# Editing a minibinder against a Campylobacterales cytochrome c

Target, cytochrome c from Campylobacterales: MDTKACQACHGAEFEKKAMNVSKIVKDMTKADIITALKGYKDGSYGGNMKTLMKGQVASYDDAKIEAFAAQVGK

Starting minibinder, 73 residues: SPRMSKARKDRRLRPIVRRARRFARRRGVSERTIDKGVDMFYDLQDELYNNEPIDEVSDDEIFAVLKILIAQQ

Backbone model:
């Protein structure tokens, strides 16, 4: 899947802290990424940037969440 | 990196915000929508102020965040 929109903040290999406050996504397991993205959608997860991230993933269905986590997770 | 005062952070951000407003205007985004996105950005910046992470964030990343916030309105 195309992750270019995410890379502006997270880095080309997902190696960067977004806005210097996020976790480094490439260091997260696939399971942790799935949990985080589902939590962003329902409002139960997130730090200082959770409103922005909720908006970014609001339209993601489960299949897209799984595909993203498989592509960028360790 | 050294901590910046609120006034110095505002002076750094002003030209980046102008760039984001110009980008959105060229794409036909209403001033109301632009204002909402910029207000959301400043709310996030105020929340982050005491953590001082914005000092180490590049201008291009800040611009990308502004574009995202404007598009979300």
């Amino acid at each position: 899947m195309d992750t270019k929109a995410c890379q502006a903040c997270h880095g080309a290999e997902f190696e960067k802290k977004a806005m210097n406050v996020s976790k480094i996504v490439k260091d997260m397991t696939k399971a942790d990424i799935i949990t985080a993205l589902k939590g962003y959608k329902d409002g139960s997860y997130g730090g200082n940037m959770k409103t922005l991230m909720k908006g970014q993933v609001a339209s993601y269905d489960d299949a897209k969440i799984e595909a993203f986590a498989a592509q960028v997770g360790k | 990196s050294p901590r910046m005062s609120k006034a110095r952070k505002d002076r750094r951000l002003r030209p980046i915000v102008r760039r984001a407003r110009r980008f959105a205007r060229r794409r036909g985004v209403s001033e109301r929508t632009i204002d909402k996105g910029v207000d959301m950005f400043y709310d996030l910046q105020d929340e982050l102020y005491n953590n001082e992470p914005i000092d180490e964030v590049s201008d291009d990343e800040i611009f990308a965040v502004l574009k995202i916030l404007i598009a979300q309105q």

The starting binder meets the target with helix 2, helix 3 and the loop between them. Helix 2 lies against target V21, N48 and M49, the loop follows target M19 to V21, and helix 3 runs from target C9 and M19 to L52, G55 and Q56.

All structures and binding outcomes here are model predictions, not assay measurements. Each step edits the binder and is compared with the parent sequence, the best design up to that point.

## Step 1: K36→R, P53→N

With K36→R and P53→N, computed binding is essentially unchanged, and the parent sequence stays. Position 36, in helix 2, makes no lasting target contact with either side chain. In the loop, proline rests on target V21, whereas asparagine only grazes target N20, so the proline contact appears dispensable.

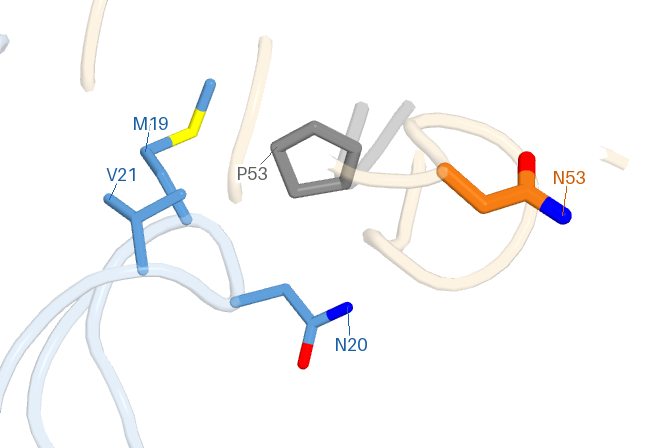
P53→N near target M19, N20 and V21, with the old side chain gray, the new one orange and target residues blue. The close-ups each come from a single predicted structure, whose polar contacts are dashed; a bond that most other predictions lack is treated as absent in the text.

## Step 2: E52→Y, E56→G, I68→K

E52→Y, E56→G and I68→K are expected to reduce affinity and are dropped. The model cannot place this variant reliably. In the parent sequence, loop residue E52 is clear of the target, E56 hydrogen-bonds to target N20, and I68 in helix 3 lies against target L52 and Q56. Glycine cannot form that side-chain bond, and lysine brings charge toward a leucine; either could contribute.

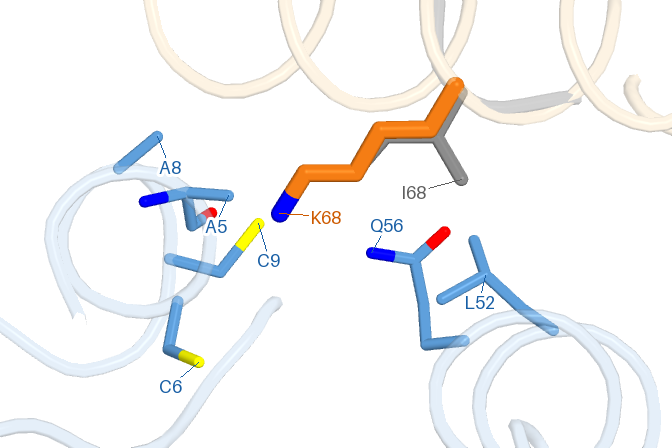
I68→K, overlaid on the parent pose, with target A5, A8, C9, L52 and Q56.

## Step 3: E47→D, N51→S, I68→M

Computed binding holds level with E47→D, N51→S and I68→M, which are not kept. In helix 2, D47 still touches target N48, and S51 turns a marginal contact with it into a hydrogen bond, but binder L48 loses hold of the same residue. M68 keeps isoleucine's partners. The gain and loss may offset each other.

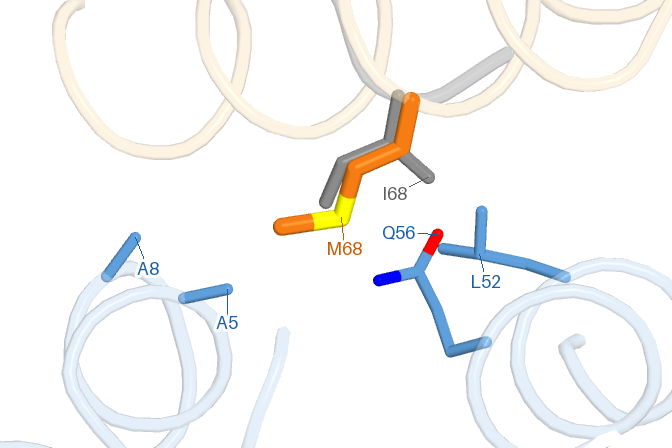
I68→M beside target A5, A8, L52 and Q56.

## Step 4: Q45→M, I68→M

Q45→M and I68→M are expected to enhance affinity, and the variant becomes the parent sequence. Q45 in helix 2 has no stable target contact, whereas methionine reaches target M19, pairing flexible nonpolar side chains. M68 again meets target L52 and Q56. Since I68→M also appears in the neutral step 3, M45 is the likelier contributor, although it is not tested alone.

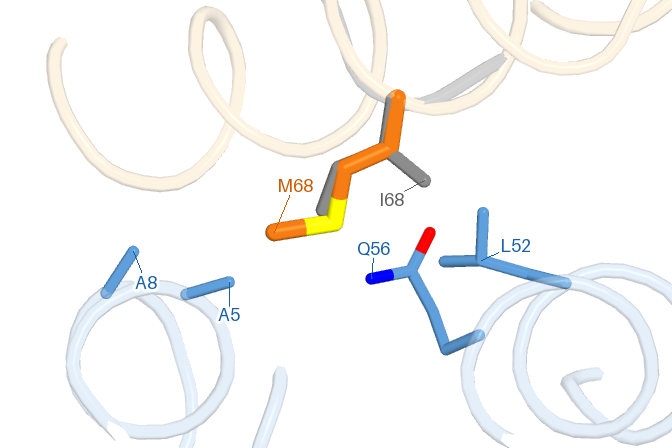
I68→M with target residues A5, A8, L52 and Q56.

## Step 5: L44→Y, M68→L, Q72→T

Computed binding goes down sharply with L44→Y, M68→L and Q72→T, and the edits are discarded. No dependable pose emerges. In the parent sequence, L44 in helix 2 sits against target M49, while Q72 in helix 3 touches target G55 and hydrogen-bonds to Q56 and the L52 backbone. Tyrosine may crowd the first site and threonine may fall short of the second. The part played by L68 is unclear.

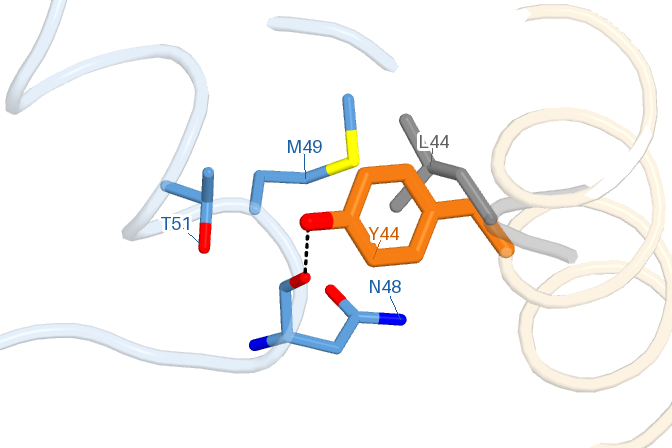
L44→Y near target N48, M49 and T51.

## Step 6: E47→W, Q72→R

E47→W and Q72→R are expected to reduce affinity greatly, so the parent sequence stands. The binding mode becomes uncertain. Tryptophan puts a bulky ring where glutamate meets target N48. Arginine is longer than glutamine and cannot accept hydrogen bonds through its side chain, which may disrupt the bonding around target L52 and Q56.

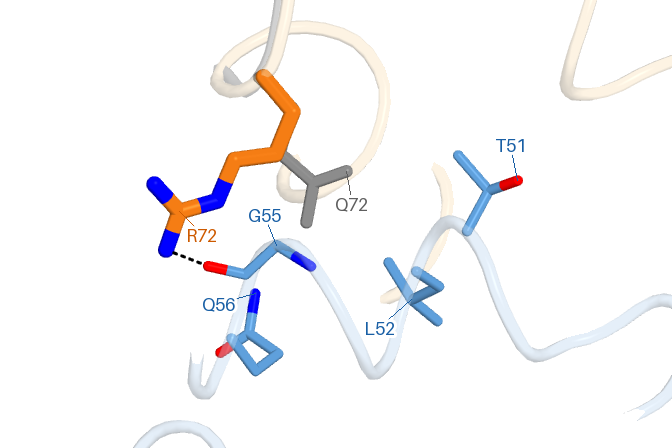
Q72→R near target T51, L52, G55 and Q56.

## Step 7: L44→V, E56→N, M68→N

With L44→V, E56→N and M68→N, computed binding goes down, and none is retained. V44 still reaches target M49, and binder M40 gains a contact with target T51. However, N56 only brushes target N20, losing the hydrogen bond, and N68 keeps target Q56 but loses L52. A short polar amide is plausibly a poor partner for that leucine.

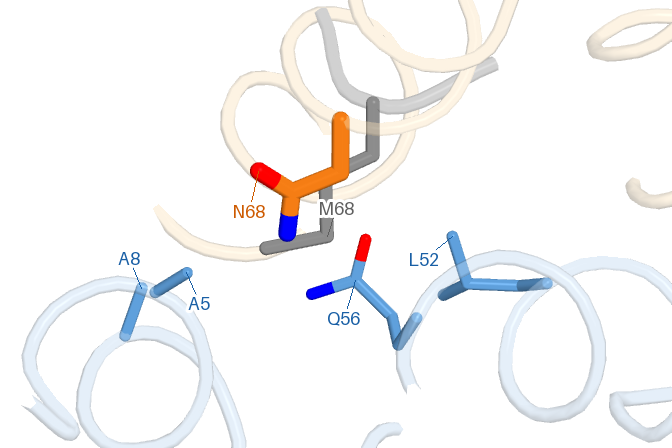
M68→N beside target A5, A8, L52 and Q56.

## Step 8: E47→S, E61→I

E47→S and E61→I send computed binding far down and are set aside. The variant has no well-defined placement. In the parent sequence, E61 in helix 3 rests against target C9 and M19 and hydrogen-bonds to the M19 backbone, a bond that isoleucine's side chain cannot make. Serine also shortens the residue facing target N48.

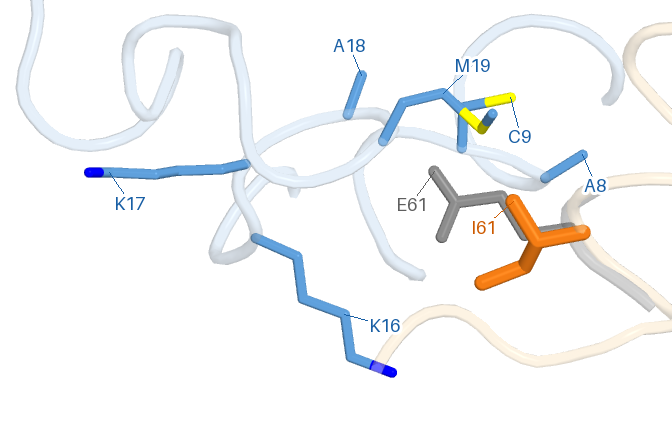
E61→I near target A8, C9 and K16 to M19.

## Step 9: S1→G, E52→T, P53→S

Computed binding goes up with S1→G, E52→T and P53→S, giving a new parent sequence. Positions 1 and 52 have no persistent target contact before or after, and P53 has none in the outgoing parent. S53 forms a backbone hydrogen bond with target N20, which binder V57 now also touches. Replacing proline frees a backbone NH and may let the loop settle closer, although asparagine gives no such bond in step 1.

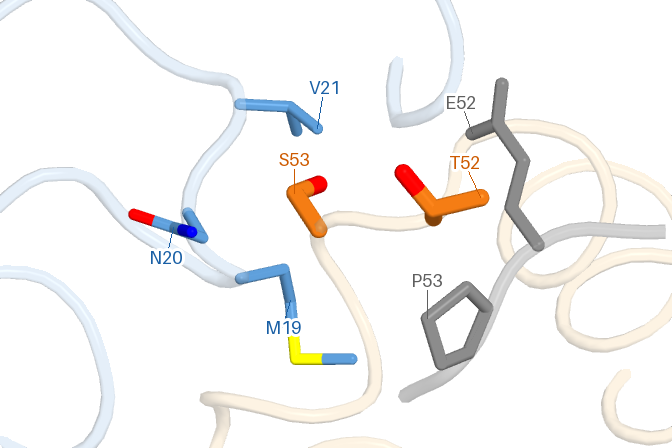
P53→S and E52→T near target M19, N20 and V21, with the earlier binder overlaid on the new pose.

## Step 10: L44→I, L48→F, E61→D

L44→I, L48→F and E61→D are expected to reduce affinity substantially and are not adopted. I44 touches target T51 as well as M49. In helix 2, F48 keeps leucine's contacts with target M19, V21 and M49 but loses N48. The shorter D61 forms a salt bridge with target K16 and gives up C9 and M19, including the backbone bond. Binder E47 also lets go of target N48, and S53 loses its bond to N20. The salt bridge apparently cannot offset these losses.

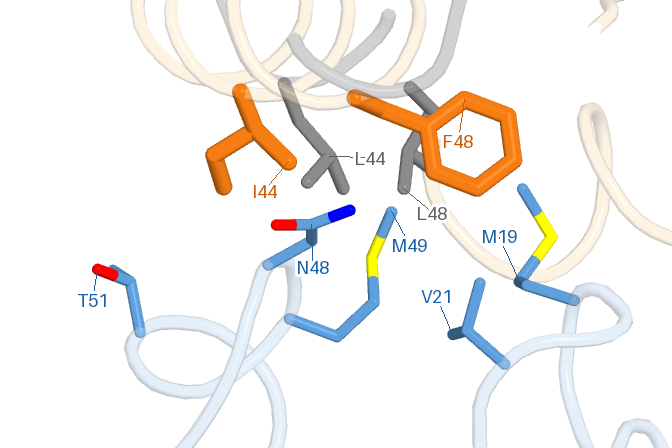
L48→F and L44→I with target M19, V21, N48, M49 and T51.

## Step 11: E47→I, E61→D, Q72→R

With E47→I, E61→D and Q72→R, computed binding goes down steeply, leaving the parent sequence in place. The model finds no convincing arrangement. All the replaced residues form hydrogen bonds in the parent: E47 to target N48, E61 to the target M19 backbone, and Q72 to target L52 and Q56. Disturbing them together probably leaves too little to orient the helices.

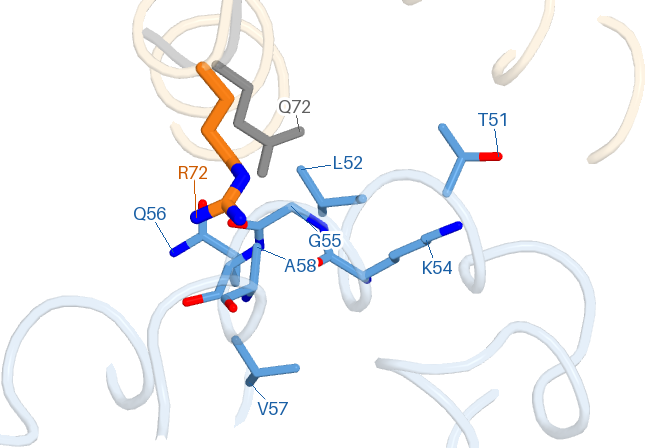
Q72→R, overlaid on the parent pose, with target T51, L52 and K54 to A58.

## Step 12: D10→N, E47→D, N51→S

D10→N, E47→D and N51→S are expected to enhance affinity and are carried forward. Position 10, in helix 1, stays clear of the target. D47 preserves the hydrogen bond to target N48, which S51, like asparagine, only skims. In the loop, binder T52 gains a hydrogen bond to target N20 while V57 loses contact with it. The edits at 47 and 51 also occur in the neutral step 3, so the gain may depend on the revised loop or on N10; the contacts do not settle this.

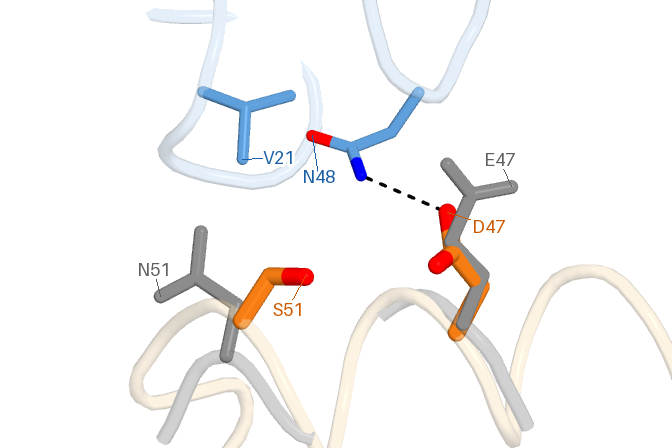
E47→D and N51→S near target V21 and N48.

## Step 13: L44→T, E61→K, L69→Y

Computed binding goes down heavily with L44→T, E61→K and L69→Y, and the variant is dropped. Its position on the target is unresolved. Threonine offers target M49 less nonpolar surface, and lysine reverses the charge of the residue bonded to the target M19 backbone. Tyrosine enlarges a helix 3 leucine that rests on target L52. Any of these could be responsible.

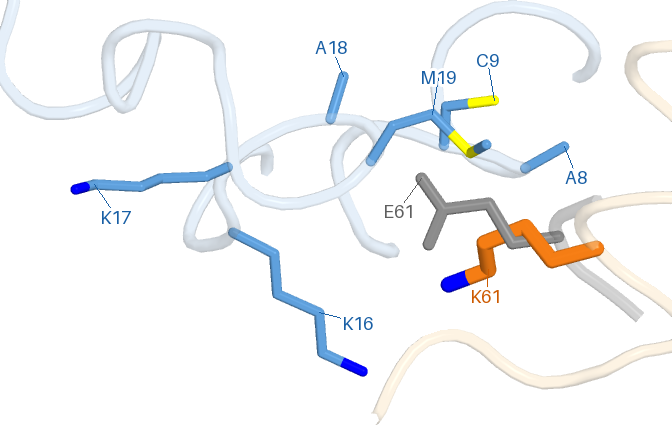
E61→K near target A8, C9 and K16 to M19.

## Step 14: L44→P, E61→D, A64→N

L44→P, E61→D and A64→N are expected to reduce affinity by a wide margin and are rejected. No reliable complex is predicted. Proline probably distorts helix 2 where it meets target M49, and aspartate may again fall short of target M19. Asparagine adds polarity in helix 3 where alanine lightly touches target A8.

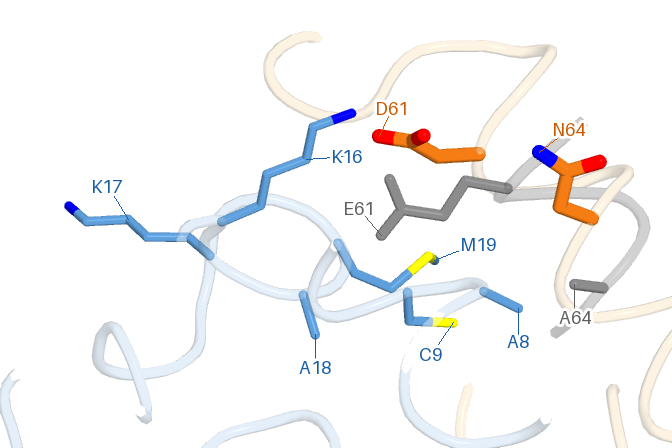
E61→D and A64→N near target A8, C9 and K16 to M19.

## Step 15: L44→R, S51→W, E61→D

With L44→R, S51→W and E61→D, computed binding goes far down, and the parent sequence remains. The pose is too uncertain to assign contacts. Arginine places charge at the nonpolar contact with target M49, tryptophan adds bulk near target N48, and aspartate shortens the reach toward target M19. Their effects cannot be separated.

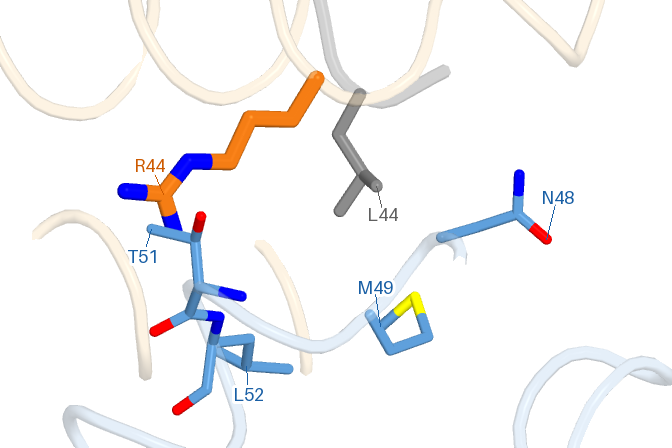
L44→R, overlaid on the parent pose, with target N48, M49, T51 and L52.

## Step 16: N10→D, T52→N, M68→I

N10→D, T52→N and M68→I are expected to reduce affinity and are not kept. Position 10 remains off the interface, and I68 retains target L52 and Q56. Binder T52 hydrogen-bonds to target N20 and leans on V21, but asparagine does neither, and binder L48 loses target M49. Threonine's hydroxyl and methyl groups seem well matched to that polar and nonpolar pair.

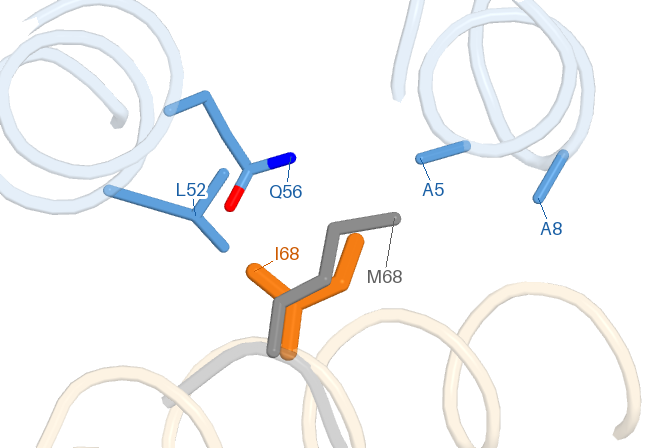
M68→I beside target A5, A8, L52 and Q56.

## Step 17: I54→L, A64→V, A71→R

Computed binding goes up with I54→L, A64→V and A71→R, and this variant becomes the parent sequence. Loop residue L54 settles against target M19, and V64 against target A8, where their predecessors make only slight contact. R71 in helix 3 just reaches target Q56, unlike alanine, and binder M68 extends to target A5. Fuller nonpolar packing is a plausible cause, though no edit is isolated.

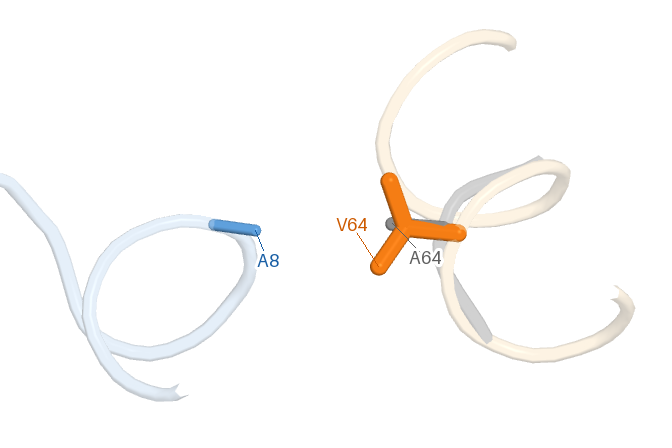
A64→V beside target A8.

## Step 18: M40→K, L44→N, V65→N

M40→K, L44→N and V65→N are expected to reduce affinity severely and are discarded. In helix 2, K40 loses methionine's faint contact with target T51, and N44 scarcely reaches target M49. In helix 3, N65 keeps target M19 and L52 but loses M49, while binder M68 slips off target L52. Polar amides probably cover this hydrophobic patch poorly.

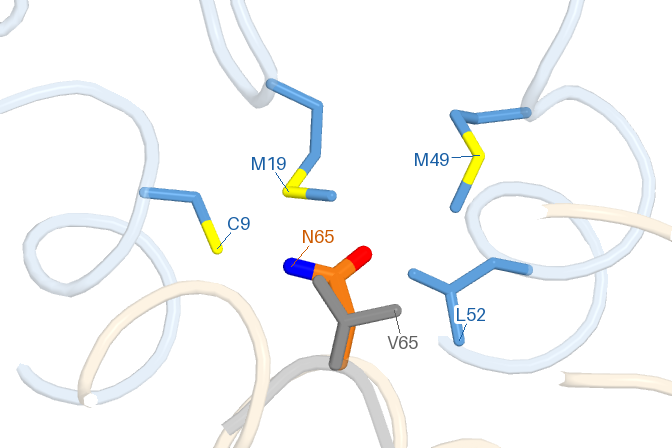
V65→N with target C9, M19, M49 and L52.

## The final design

The best design overall comes from step 17 and carries the edits of steps 4, 9, 12 and 17. Its computed binding is far above that of the start, and its interface is predicted with confidence.

Final sequence: GPRMSKARKNRRLRPIVRRARRFARRRGVSERTIDKGVDMFYDLMDDLYNSTSLDEVSDDEIFVVLKMLIRQQ

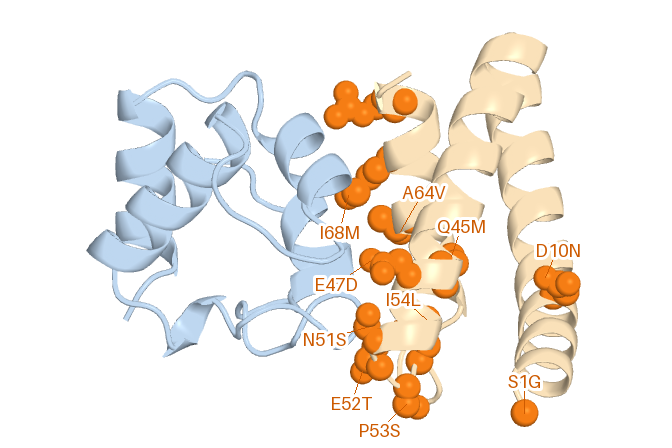
The final complex, with the target pale blue, the binder pale orange and side chains that differ from the start as orange spheres.

## What the target wants from a binder

The predictions favor nonpolar side chains around target M19, M49 and L52. Binder M45, L48, L54, V57, I62 and V65 surround M19; L44, L48 and V65 cover M49; and V65, M68 and L69 meet L52. Binder V64 and M68 extend this surface to target A8 and A5.

They also favor hydrogen-bonding groups of the right length. Binder E61 reaches the target M19 backbone, and Q72 reaches target Q56 and the L52 backbone. Short polar residues serve elsewhere: binder D47 and S51 bond to target N48, and T52 and the S53 backbone to target N20.

Every variant replacing binder L44, E61 or Q72 has lower computed binding, even with conservative substitutions, although each also carries other edits. With that caveat, the predictions favor keeping these residues and avoiding polar or charged side chains at binder 65 and 68, bulky rings at 47, 48, 51 and 69, and proline within helix 2.